User: What is the target, and where does the binder sit?

Expert: It is an Acinetobacter SinR family protein, possibly a single domain. The site is a largely hydrophobic patch of strands, with neighboring helices and loops. All structures and outcomes here come from computational prediction, not experiment.

User: The target sequence is: MNFLIIYNTPHKQNLIEIDKLIQDFEIFQRINESSWIVHSENSATLIKNELSNRMGISDSILVFEITRKWAVANAIDLGDWLEHNQ

The starting minibinder, our current lead, is: SDLYEEVLEFEFPEDVDDEMVREFAEAMAEPLGPGVEVDFHDGKLTVRIRDEDEEKFEILANNVRGFVDAIISFLARQQ

Here is the predicted structure of the unmutated complex.
Amino acid sequence: MNFLIIYNTPHKQNLIEIDKLIQDFEIFQRINESSWIVHSENSATLIKNELSNRMGISDSILVFEITRKWAVANAIDLGDWLEHNQ
Amino acid sequence: SDLYEEVLEFEFPEDVDDEMVREFAEAMAEPLGPGVEVDFHDGKLTVRIRDEDEEKFEILANNVRGFVDAIISFLARQQ
């Protein structure tokens, strides 16, 4: 399963902690400072719970599954994205 | 008590699938609570934000801007 992960925080230091947690996925790509695509066999709920352990009070996280249907409808090549940033 | 309210509007690229944007918008709004309402029409995402607490209202607005800006940036990077 492929997921778009977006983390909002007023404190840029919190992005560093989240980015470290994202790097523990074997297959991921950074979109920008605060968003990533990951490949995982875990559920969106499990991923959200793991990342939420490091959340600040004013922070928020979105874990959105990118299905093959969703990717195809928007001409997104997730394989190419993930392959080029391994 | 006061009610804080704002309508945010975001333009999406022309070739974006309407159902894709709605799926994202609902996934964004649901955990933010009932004070966040979304509508996507004519390539434009409209997000209505309401809260009686000014601090919570501003946090909601910033979260919405952050999430929507991220998806728009992701879509814009496609070839």

Binder F24, in helix 1, rests on target I6, L62 and F64. What would you expect F to Q at position 24 to do to binding?

Expert: Probably weaken it greatly. No reliable binding pose emerges, likely because a polar amide replaces a ring amid hydrophobic side chains.

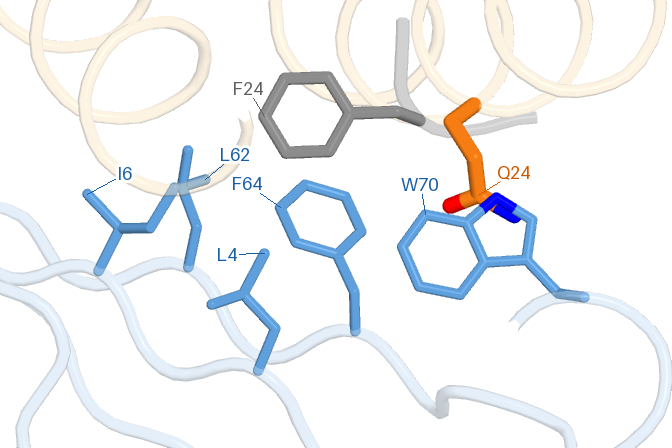
F to Q at position 24 near target I6, L62 and F64, with the old side chain gray, the new orange and target residues blue. Only one of the repeated predictions is pictured each time, with dashes for its possible hydrogen bonds; the text counts only contacts that most of the models share.

User: Suppose we introduce E to I at position 23 and F to L at 67. E23 touches target F64, while F67, in helix 2, covers target I6, N8, S60, I61 and L62.

Expert: Binding would probably weaken sharply. The placement becomes uncertain. Leucine may cover too little of the strands, though either substitution could be responsible.

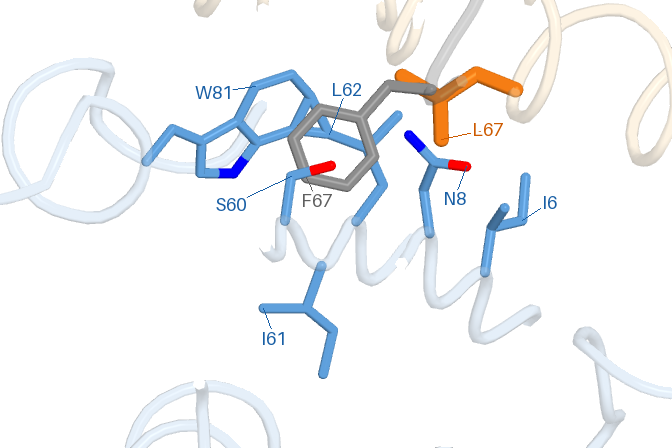
F to L at position 67, near target I6, S60 and L62.

User: Is D to L at position 17, with N to H at 62, predicted to strengthen or weaken binding? Loop residue D17 meets target A73, and N62 grazes target N8.

Expert: Predicted to weaken it. L17 still meets A73 and H62 makes no consistent contact, which leaves the decline unexplained.

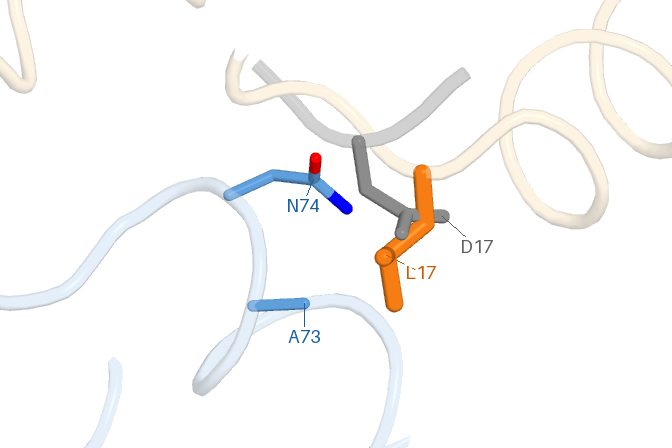
D to L at position 17, beside target A73 and N74.

User: What would you expect from M to Q at position 28 and P to K at 31? These helix 1 residues only brush target L62 and K48, respectively.

Expert: Probably much weaker binding. The pose is unresolved. With so little contact to lose, the cause might be disturbed packing within the binder or repulsion from target K48.

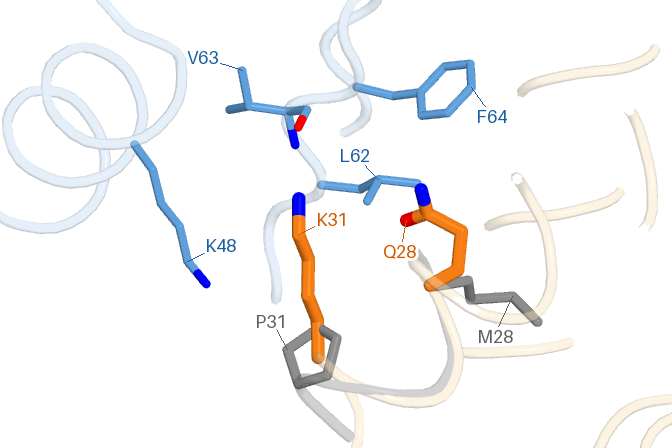
M to Q at position 28 and P to K at 31, overlaid on the lead's pose near target K48 and L62.

User: Suppose we make A to M at position 27, which lies against target F64, and F to V at 67, over the strands.

Expert: Binding would likely fall steeply. No convincing complex forms. Methionine may crowd F64, valine may leave a hollow, or both.

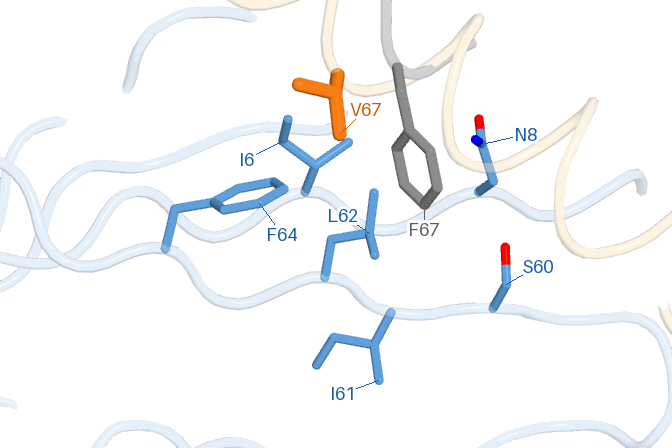
F to V at position 67, near target I6, L62 and F64.

User: How is E to M at position 23, with N to Q at 63, predicted to fare? E23 touches target F64, and N63 hydrogen-bonds to target N8 and S60.

Expert: It is predicted to bind far more weakly. Without a dependable pose, neither substitution can be singled out.

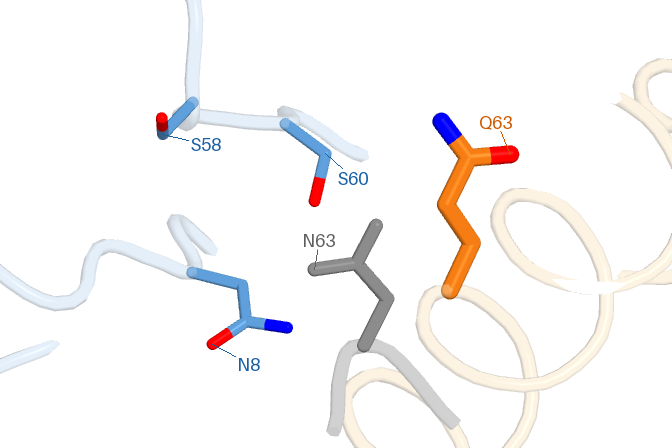
N to Q at position 63, near target N8 and S60.

User: What would you expect from F to N at position 67, where the ring spans target I6 and L62?

Expert: Probably a large loss of binding. The mutant has no settled pose, and a small amide presumably cannot replace the ring's broad hydrophobic surface.

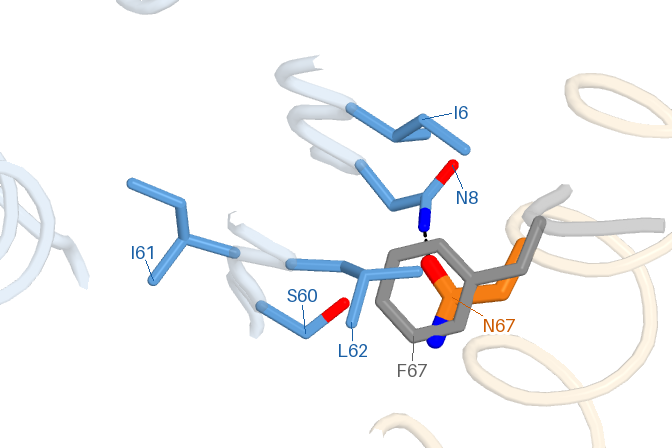
F to N at position 67, near target I6, N8 and L62.

User: Suppose we make E to Y at position 23, beside target F64, and R to D at 77. R77 hydrogen-bonds to target I31's backbone and leans on target W81.

Expert: Binding would probably weaken severely, with no trustworthy pose. Aspartate's side chain cannot donate that bond, but every mutant replacing E23 has also fared badly, so the cause is ambiguous.

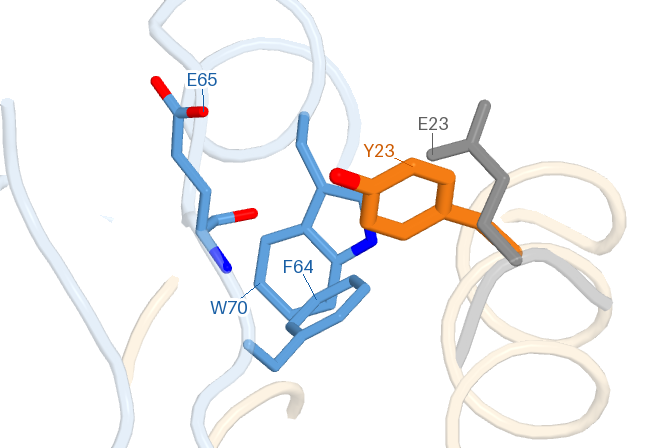
E to Y at position 23, overlaid on the lead's pose near target F64 and W70.

User: Is F to Y at position 67 predicted to strengthen or weaken binding? The ring sits by target I6, N8, S60, I61 and L62.

Expert: Predicted to strengthen it, making this the current lead. Y67 keeps the packing and hydrogen-bonds to target S60 and the backbone of I61. The spot seems to need an aromatic ring while offering partners for a hydroxyl. Elsewhere, binder D17 gains a backbone hydrogen bond with target N74, and R77 loses its bond to target I31.

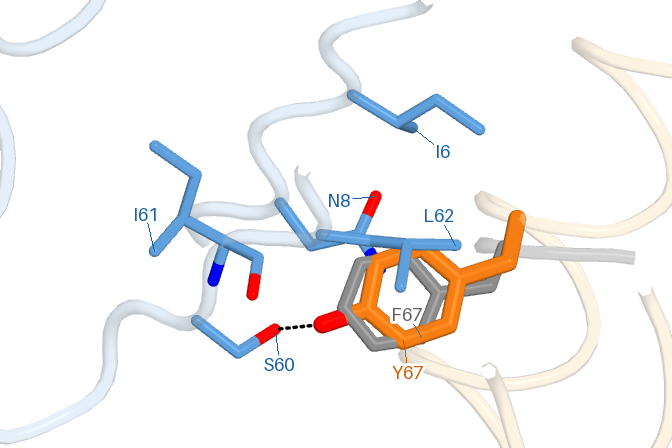
F to Y at position 67, with target S60, I61 and L62.

User: What would you expect from G to T at position 66 and Q to M at 78? G66 skims target I6 and N8. Q78 contacts target I76 and W81 and hydrogen-bonds to target D77's backbone.

Expert: Probably much stronger binding, so both join the current lead. T66 packs against and hydrogen-bonds to target N8, while M78 gives up the hydrogen bond but offers I76 and W81 a hydrophobic partner. Binder R77 also bonds to the backbone of target R30 and I31. Either substitution could drive the gain.

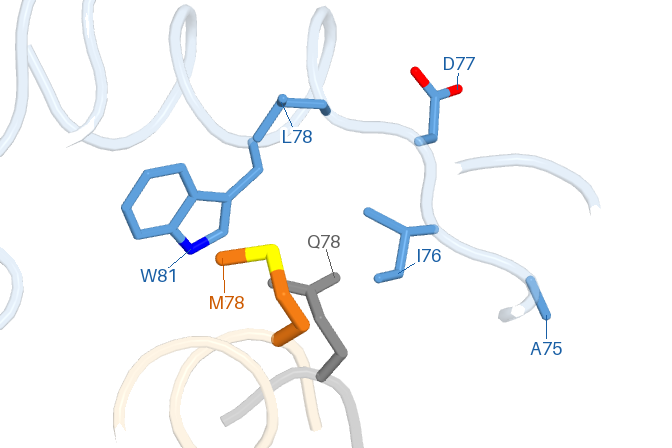
Q to M at position 78, with target I76 and W81.

User: Suppose we make L to D at position 75, which lightly touches target W70 and I76, and M to E at 78, against target I76 and W81.

Expert: Binding would likely drop drastically. No credible pose remains, plausibly because two carboxylates would have to shed water beside hydrophobic residues.

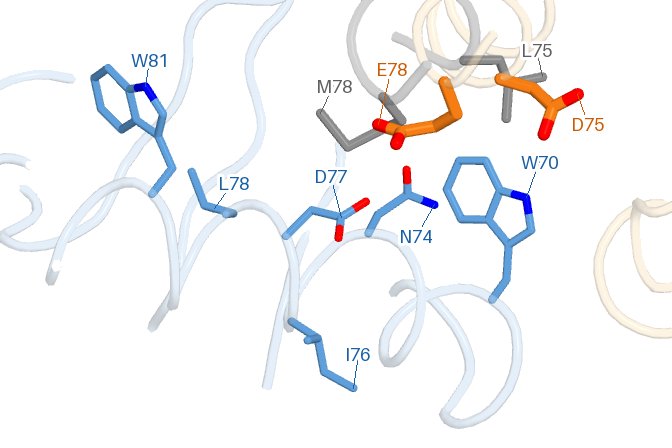
L to D at position 75 and M to E at 78, near target W70, I76 and W81.

User: Is N to Q at position 63, with R to A at 77, predicted to strengthen or weaken binding? N63 hydrogen-bonds to target N8 and S60, and R77 contacts target R30, I31 and W81.

Expert: Neither; predicted binding stays about the same, so the current lead stands. Q63 keeps only the S60 bond, and A77 hardly reaches W81. Arginine's bonds may be dispensable, or the substitutions may offset each other.

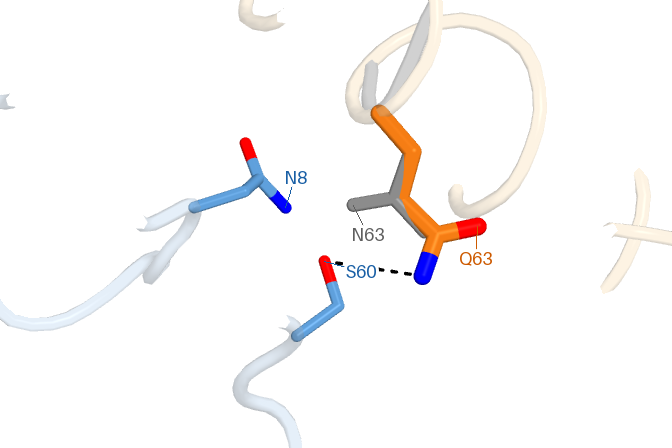
N to Q at position 63, beside target N8 and S60.

User: What would you expect from F to L at position 24 and A to L at 27? Both touch target F64, and F24 also meets target I6 and L62.

Expert: Probably far weaker binding. L27 stays on F64, but L24 leaves its partners for target W70, and contacts shift elsewhere. Exchanging bulk between these positions apparently spoils the fit.

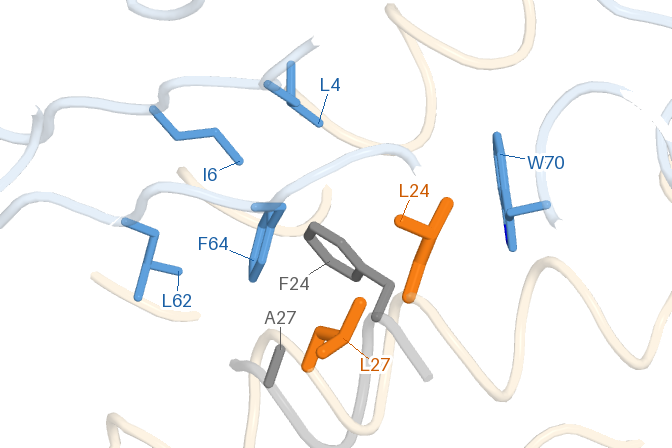
F to L at position 24 and A to L at 27, near target L62, F64 and W70.

User: Suppose we pair N to Q at position 63, bonded to target N8 and S60, with S to A at 73, which grazes target I31 and N32.

Expert: Binding would likely improve, and both enter the current lead. Q63 packs against N8 and S60 and bonds to S60. A73 still makes only glancing contact, so it may help by stabilizing helix 2, though its contribution is not isolated.

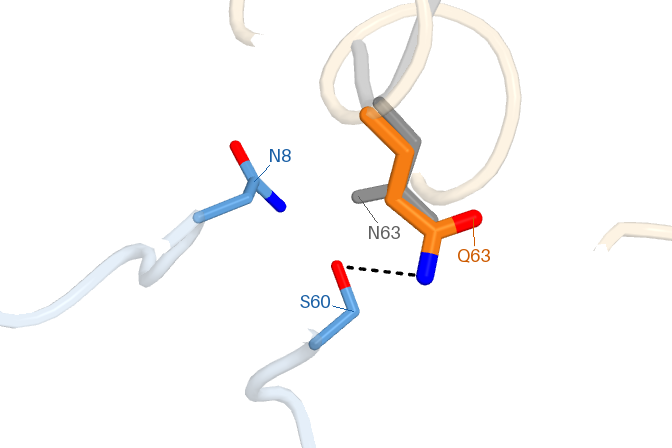
N to Q at position 63, alongside target N8 and S60.

User: Is M to L at position 78, against target I76 and W81, predicted to strengthen or weaken binding?

Expert: Predicted to weaken it. Leucine keeps the same partners, so the reason is unclear. Unbranched, flexible methionine may simply fit better.

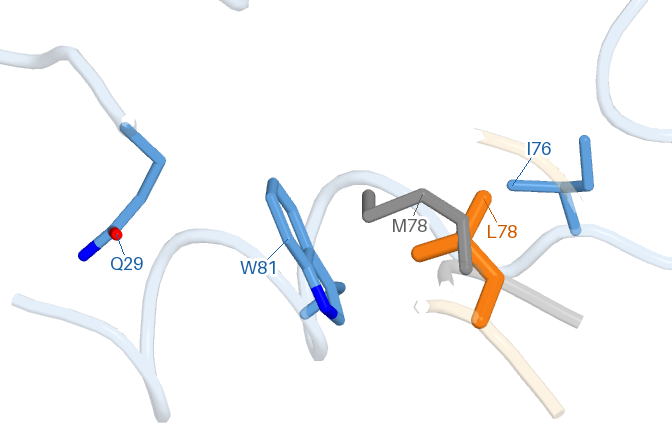
M to L at position 78, near target I76 and W81.

User: What would you expect from D to Y at position 17 and M to L at 20? D17 contacts target A73 and N74, while M20 lies on target W70 and makes a backbone hydrogen bond with it.

Expert: Probably weaker binding. Y17 reaches W70 and bonds to N74, and L20 touches F64 and W70 but loses the hydrogen bond. Binder I71 and F74 lose some partners, suggesting that helix 2 is nudged aside.

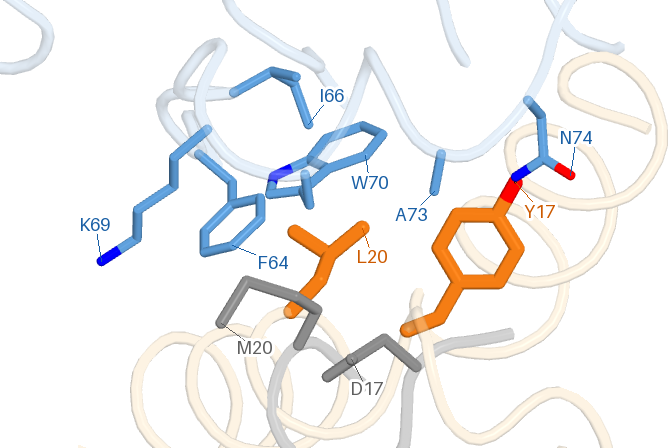
D to Y at position 17 and M to L at 20, near target F64, W70 and N74.

User: Which design is best overall, and what does this target want?

Expert: The current lead, carrying Q63, T66, Y67, A73 and M78, is predicted to bind far better than the start, with a confidently modelled interface.

Its sequence is: SDLYEEVLEFEFPEDVDDEMVREFAEAMAEPLGPGVEVDFHDGKLTVRIRDEDEEKFEILANQVRTYVDAIIAFLARMQ

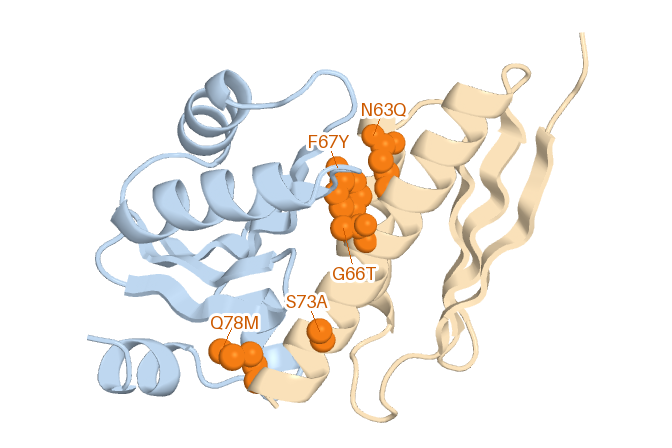
The final complex, with the target pale blue, the binder pale orange and side chains that differ from the start as orange spheres.

The predictions favor aromatic rings at binder positions 24 and 67, covering target I6 and L62, with tyrosine at 67 also bonding to target S60 and I61. Binder M20, I71 and F74 surround target W70, though 71 and 74 were never varied. Neutral polar residues at 63 and 66 suit target N8 and S60, and methionine at 78 suits target I76 and W81.

The predictions disfavor smaller or non-aromatic replacements at 24 and 67, and leucine at 78. With less certainty, because these substitutions came in pairs, they also argue against enlarging binder A27, replacing D17 or E23, and putting acidic side chains at 75 and 78.